Student: How does a binder grip a site made largely of small polar side chains and loop backbone, with few greasy groups to hold? The target is a protein called Glycopeptide, from Mycena kentingensis, and the binder is a 71-residue minibinder.

Target: MASLLIPILLLAARTAFAETHTITFVNNCGAGSIPQLIHGDSVLSTGQPYTVQGKFPNARAYLQQGTKCLFNGENCTVVEITLQNATPGVGDGSSVNLSLIPPLAYNVKTSFRYTKGCSSGATCGDPNCNTAFHISTDTFTQVACQEPDNSIEITFC

Starting binder: DDDDFDEDGPNAAYYAGLRLRKVYQAAQQGVPKDSEPFQRKVARFRRAAARVPDEEERRALLEVLERILAA

Computed backbone of the complex, before any changes:
Amino acid sequence: MASLLIPILLLAARTAFAETHTITFVNNCGAGSIPQLIHGDSVLSTGQPYTVQGKFPNARAYLQQGTKCLFNGENCTVVEITLQNATPGVGDGSSVNLSLIPPLAYNVKTSFRYTKGCSSGATCGDPNCNTAFHISTDTFTQVACQEPDNSIEITFC
Amino acid sequence: DDDDFDEDGPNAAYYAGLRLRKVYQAAQQGVPKDSEPFQRKVARFRRAAARVPDEEERRALLEVLERILAA
């Protein structure tokens, strides 16, 4: 009678940390105004927090007021959003900016700030602010964040 | 995958500008300008800029690239 020690190996399933980013909204512009988070042809949020797994390039956010904005934020101030973890030596990573490049145009005071990873941000409070892109050649007012799994808060008014 | 937008039509300058800002960001991070990642960003920008129908906008975008490369 040989008792074999059966090693019960509980293989801990190691889940790799998935890249994650959250966008939150604060709308101080009053009733009837509706935040919009756009990615491609999809509305991902109308003011609720939105969390994405993985890279989140080239999203847009703006505040709809009645029918002022078109789907991609035309006629409105746009936050252009790329949230992605940086790859060493590649020059990627997160970058967020405000834009007024036509056909975009100022509608409401719009701000963003990183709330995880970094604490930088920008505010555009008038049509001539120096914190937004005004022409397609503008490059320097974008706000980068190289910390992983970063998040932003967007504030209207 | 590549962030291929519709780079033709009335928004072509906007999308070329988006590519230019990716080049600028890489340069500001000190990515070597002769590296493959950097040159890929430049190539994507040049392709986008070539689709900008207005000659003056296209020239202005390319001049910003030259400033980035020279810095």

Tutor: Polar groups give up water when buried, so they generally need well-placed partners in return. Every structure and every effect on binding here is a computational prediction, not a measurement. Each trial is compared with the parent sequence, the best design so far, and all changes are in the binder.

Student: What comes of L to K at position 18 with Q to M at position 25?

Tutor: The pair is predicted to be beneficial and gives the new parent sequence. Both sit in helix 1. L18 has no consistent partner, whereas K18 hydrogen bonds to target N58. Q25 only skims the target, while M25 rests against target D92 and A144. Either change could be responsible.

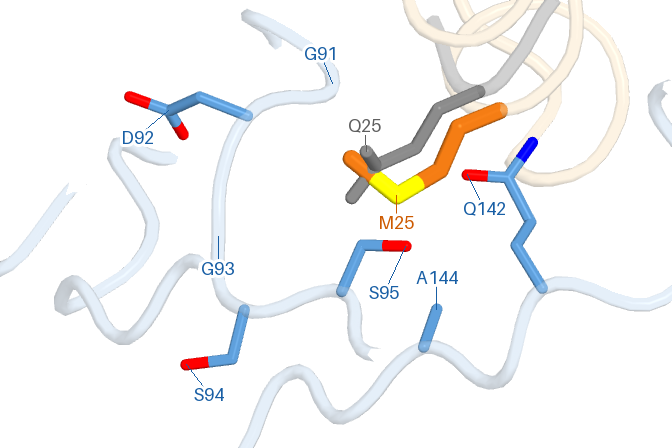
Q to M at position 25, with the old side chain gray, the new one orange, and target residues including D92 and A144 blue. Throughout, dashed lines are the polar contacts of just the one model drawn; a bond that most other predictions lack is treated as absent in the text.

Student: And F to E at position 5 with E to A at position 57?

Tutor: That is predicted to be deleterious, so the parent sequence stays. Loop position 5 goes from no lasting contact to grazing target N58, and position 57 in helix 3 loses a faint touch on target S136. Such marginal contacts explain little.

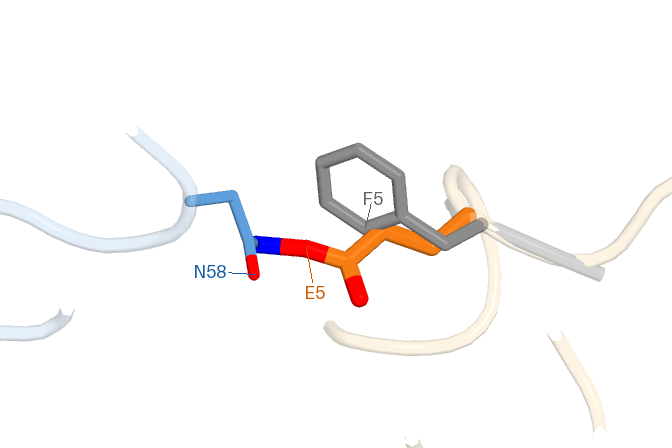
F to E at position 5, with target N58.

Student: What about K to M at position 18 alone?

Tutor: The prediction is deleterious, and lysine stays. Methionine has similar reach but lacks the amino group, and the hydrogen bond to target N58 fades to a glancing contact. This suggests the polar tip matters.

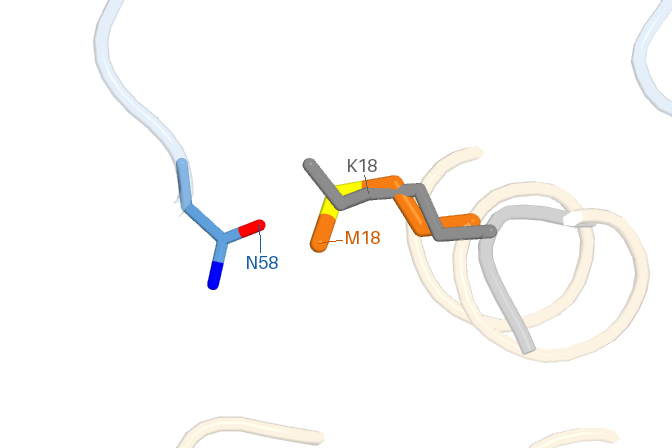
K to M at position 18, with target N58.

Student: How does F to Y at position 5 fare?

Tutor: It is predicted to be neutral and is not kept. Neither ring settles on the target, so the added hydroxyl appears to find no partner.

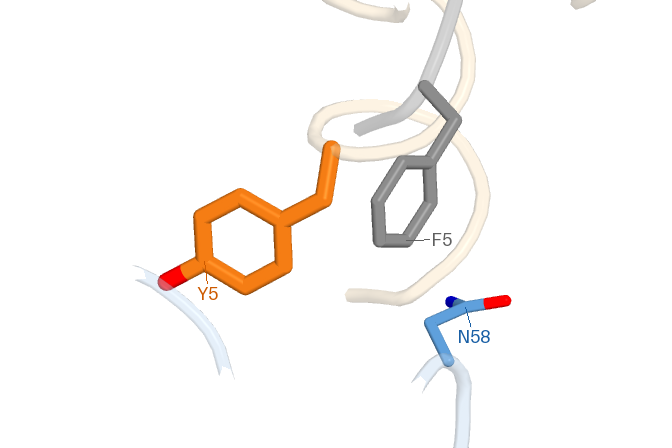
F to Y at position 5, with target N58.

Student: What of D to F at position 2 with Y to K at position 24?

Tutor: Together they are predicted to be neutral, leaving the parent sequence as it is. Loop position 2 loses a faint contact with target N58. In helix 1, Y24 lies against target T139 and F140, while K24 hydrogen bonds to the threonine but leaves the phenylalanine. Gain and loss may cancel.

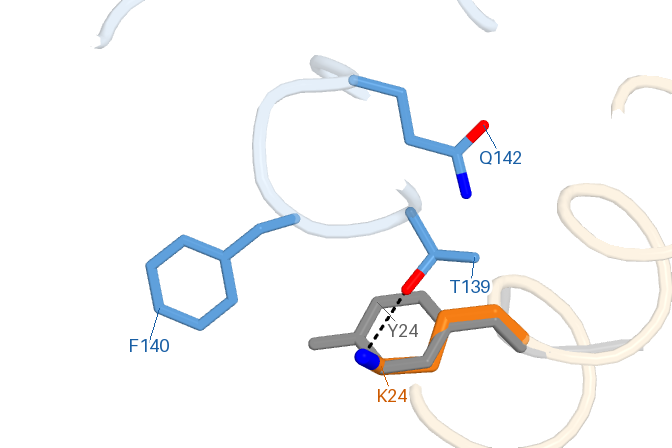
Y to K at position 24, with target T139, F140 and Q142.

Student: And Q to H at position 29?

Tutor: This change is predicted to be deleterious and is dropped. Q29 in helix 1 spans target G91 and Q146, but histidine keeps only the latter. Perhaps the stiffer ring cannot fit against both.

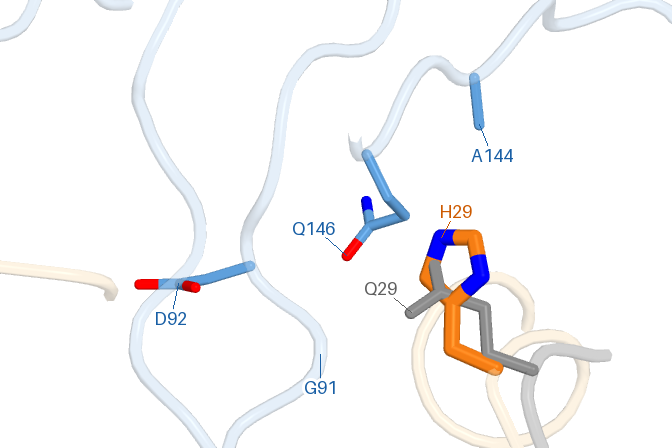
Q to H at position 29, with target G91 and Q146.

Student: What happens with P to L at position 37 and A to H at position 60?

Tutor: They are predicted to be strongly deleterious, and neither is kept. In the parent sequence, P37 in helix 2 sits against target V90, and A60 in helix 3 grazes target T137. The variant cannot be placed reliably on the target, so its contacts offer no explanation.

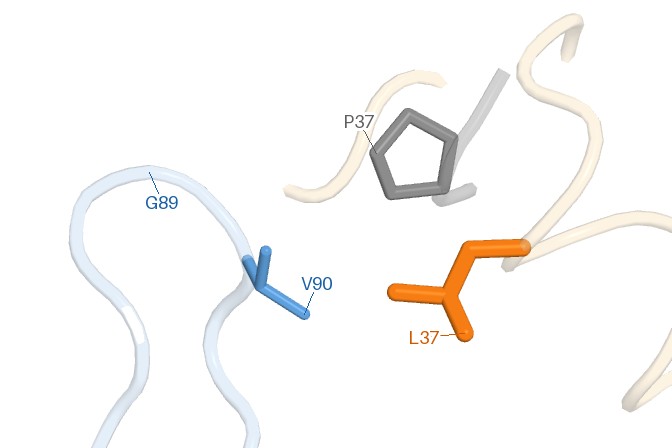
P to L at position 37, with target G89 and V90.

Student: How about A to H at position 13 with Y to Q at position 14?

Tutor: Strongly deleterious is the prediction, so both are discarded. In helix 1, A13 brushes target S136, and Y14 hydrogen bonds to target R60 and E80. Glutamine might fall short of that charged pair, but the variant has no trustworthy arrangement, and histidine could equally be at fault.

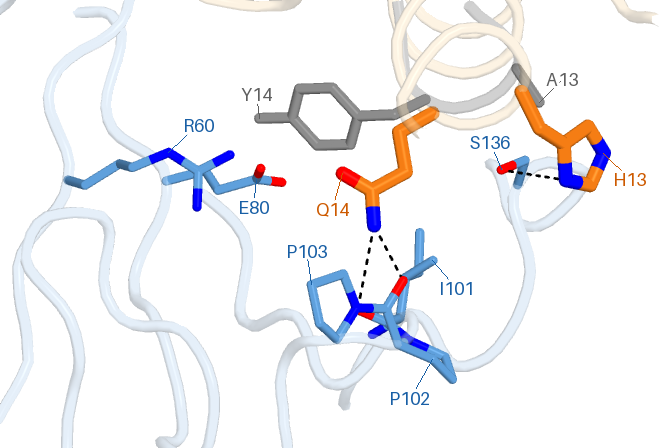
Y to Q at position 14 and A to H at position 13, with target R60, E80 and S136.

Student: What about F to Y at position 5, R to Q at position 21 and M to Q at position 25?

Tutor: The trio is predicted to be strongly beneficial, and all three enter the parent sequence. Y5 now leans on target N58. In helix 1, R21 hydrogen bonds to the backbone of target S136 and D138; Q21 instead bonds to target N97 while staying against target F133 and T139. Q25 replaces methionine's packing with hydrogen bonds to the backbone of target D92, G93 and S94. Binder K18 also trades target N58 for a salt bridge with target E80. Since Q25 hardly engages in the starting binder, its fit probably depends on its neighbours, though no single change can take the credit.

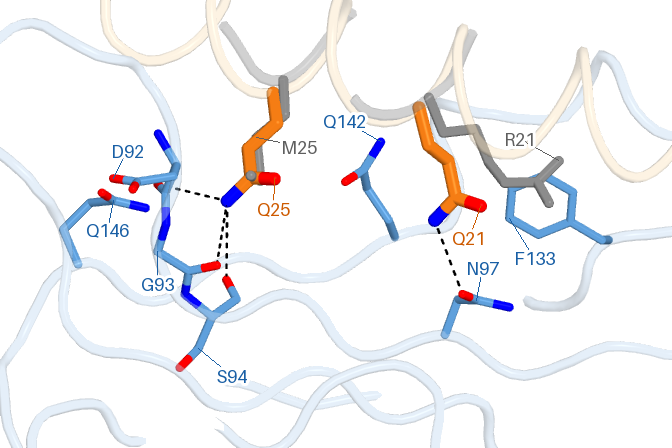
R to Q at position 21 and M to Q at position 25, with target D92, G93, S94, N97 and F133.

Student: And Q to S at position 21?

Tutor: That is predicted to be strongly deleterious, so glutamine remains. Serine still meets target T139 and Q142 but loses target N97 and F133, and binder Q25 and Q29 each lose a hydrogen bond. It seems too short to bridge this part of the site.

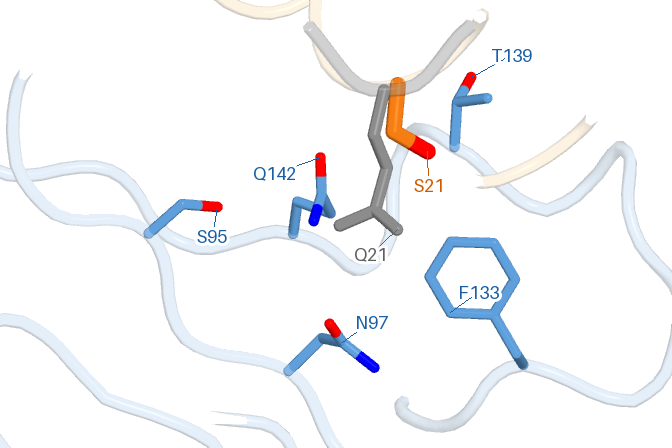
Q to S at position 21, with target N97, F133, T139 and Q142.

Student: What follows from K to L at position 18 with Q to A at position 25?

Tutor: A strongly deleterious effect is predicted, and the parent sequence stands. The binder sits differently: L18 merely grazes target N72, without lysine's links to target E80 and N97, and A25 keeps none of glutamine's backbone bonds. Losing two polar anchors plausibly lets it shift.

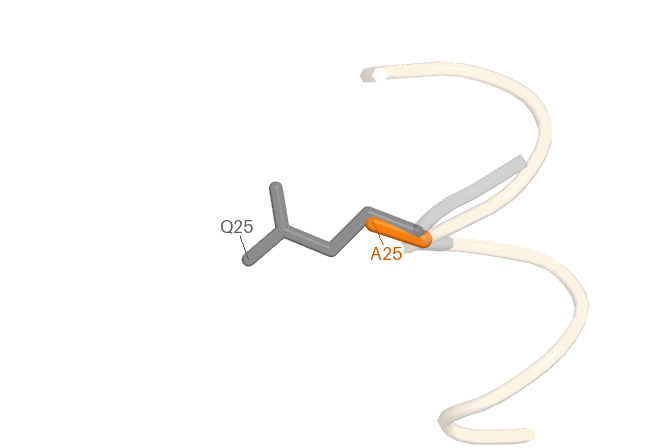
Q to A at position 25, with the old binder laid onto the new pose and no target residue near enough to draw.

Student: What about D to M at position 3, Q to H at position 25 and V to Q at position 31?

Tutor: This set is predicted to be strongly deleterious and is left behind. Loop position 3 skims target N58 either way, and loop position 31 moves from target G89 to V90, adding a backbone hydrogen bond. H25 touches target S95 without glutamine's backbone bonds, and binder Q21 loses target N97. Those losses may outweigh the new contacts.

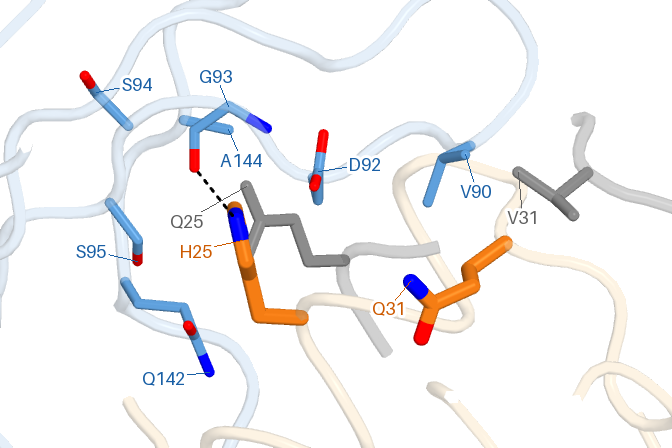
Q to H at position 25 and V to Q at position 31, with target V90, G93, S94 and S95.

Student: And D to L at position 6 with Q to R at position 29?

Tutor: The two are predicted to be strongly deleterious and are not adopted. Loop residue D6 has no regular partner, while Q29 hydrogen bonds to target Q146 and the backbone of target D92. Arginine may be too large there, but without a dependable model of the complex that remains a guess.

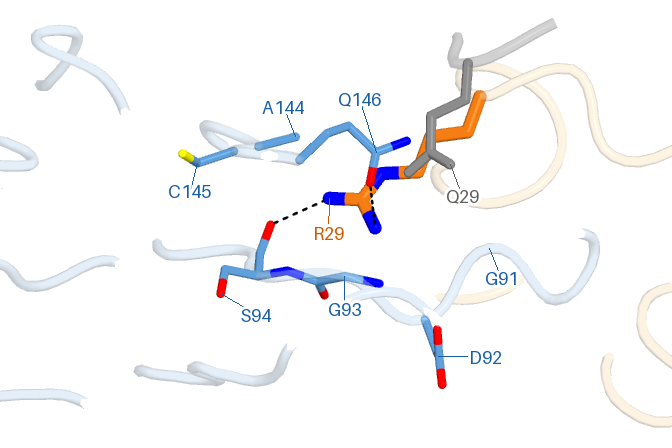
Q to R at position 29, with target G91, D92 and Q146.

Student: How does Y to H at position 24 fare?

Tutor: It is predicted to be beneficial and joins the parent sequence. Histidine gives up tyrosine's contact with target Q142, but stays against target T139 and F140 and hydrogen bonds to the threonine. Binder Q21 also gains a bond to target S95. A small polar ring apparently combines the bond that lysine makes with the packing that lysine loses.

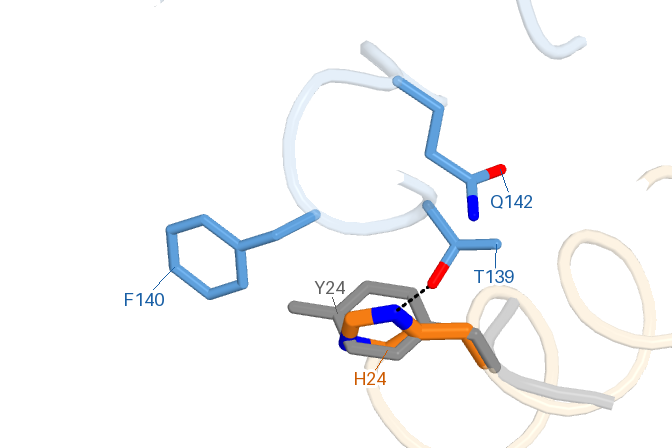
Y to H at position 24, with target T139, F140 and Q142.

Student: What about Q to Y at position 25?

Tutor: The change is predicted to be strongly deleterious, so Q25 stays. Tyrosine keeps the bonds to the backbone of target G93 and S94, packs widely and adds a bond to target Q146. However, binder Q21 loses its bonds to target S95 and N97. The bulky ring probably gains its contacts at that neighbour's expense.

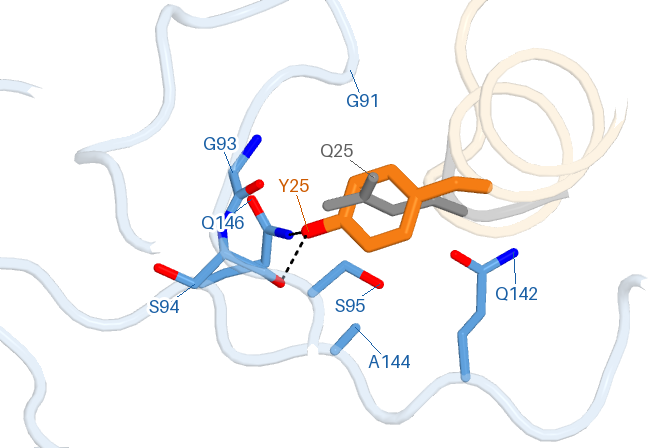
Q to Y at position 25, with target G93, S94, S95 and Q146.

Student: And K to R at position 18, Q to L at position 28 and P to A at position 37?

Tutor: That combination is predicted to be deleterious and is set aside. R18 exchanges the salt bridge to target E80 for target F133 and the backbone of target S136 and D138. L28 in helix 1 presses more fully on target Q142, while A37 loosens from target V90. The losses may dominate, but their shares cannot be separated.

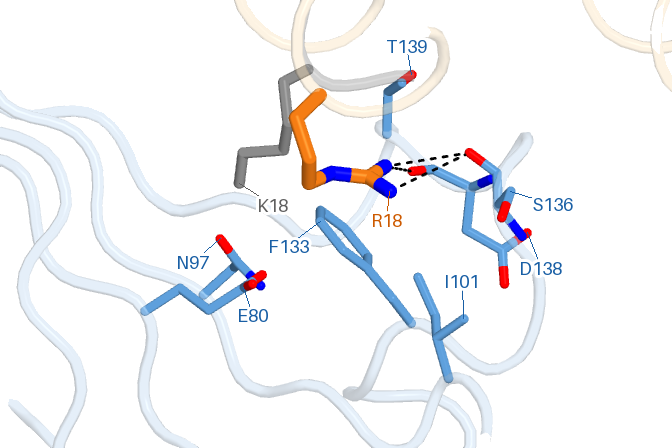
K to R at position 18, with target E80, F133, S136 and D138.

Student: What of K to P at position 18 with Q to E at position 25?

Tutor: The pair is predicted to be strongly deleterious, and neither carries forward. No reliable placement emerges, so only chemistry suggests why. Proline disrupts helices and cannot form the salt bridge to target E80, and glutamate cannot donate hydrogen bonds to the backbone of target G93 and S94.

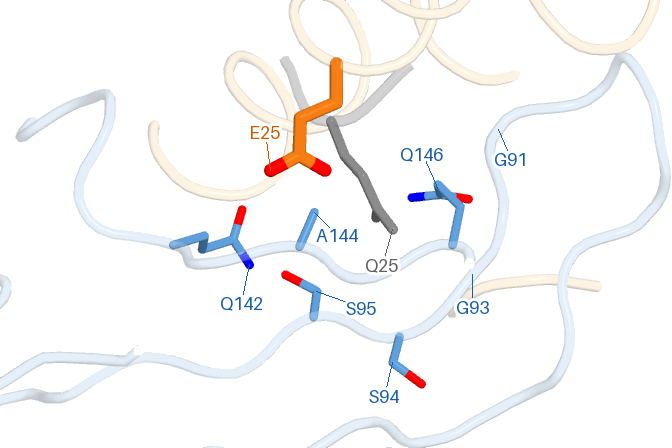
Q to E at position 25, with target G93, S94 and S95.

Student: And Y to R at position 5?

Tutor: The predicted effect is neutral, and tyrosine stays. Arginine loses the packing against target N58 at no evident cost, suggesting that this contact matters little.

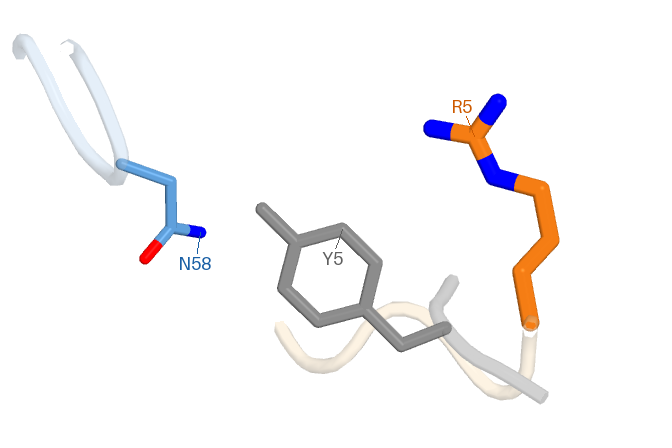
Y to R at position 5, with target N58.

Student: Which design is best overall?

Tutor: The parent sequence carrying Y5, K18, Q21 and H24. Its modelled interface is confident, and the combined changes are predicted to be strongly beneficial relative to the start.

Final binder: DDDDYDEDGPNAAYYAGKRLQKVHQAAQQGVPKDSEPFQRKVARFRRAAARVPDEEERRALLEVLERILAA

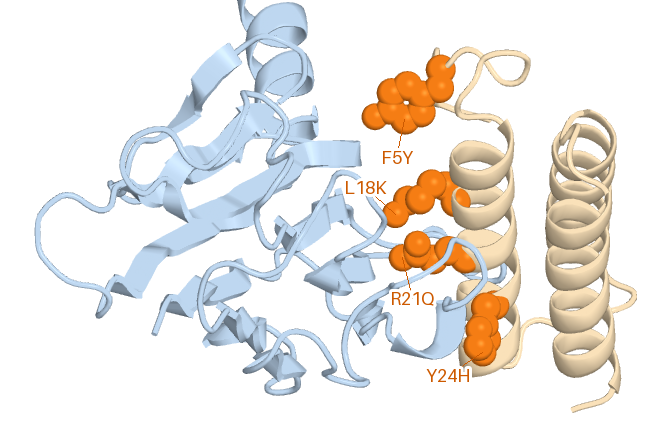
The whole final complex, with the target pale blue, the binder pale orange, and side chains that differ from the start as orange spheres.

Student: So what does this target want from a binder?

Tutor: The predictions favor a helix bearing polar side chains of well-matched length. At its centre, Q21 bonds to target S95 and N97, and Q25 to the backbone of target G93 and S94. Y14 and K18 offer a hydroxyl and a positive charge to target E80, H24 sets a polar ring against target T139 and F140, and Q29 fits target G91 and Q146.

Nonpolar contacts surround these, though none is tested alone: binder L20 on target T139, binder V31 and P37 on target G89 and V90, and binder L61 and V64 around target T137. Binder position 5 tolerates aromatic residues or arginine.

The predictions disfavor removing the charged tip at binder position 18, shortening 21 to serine, or putting rings at 25 or 29. Extra contacts seem to help only when the central hydrogen bonds survive.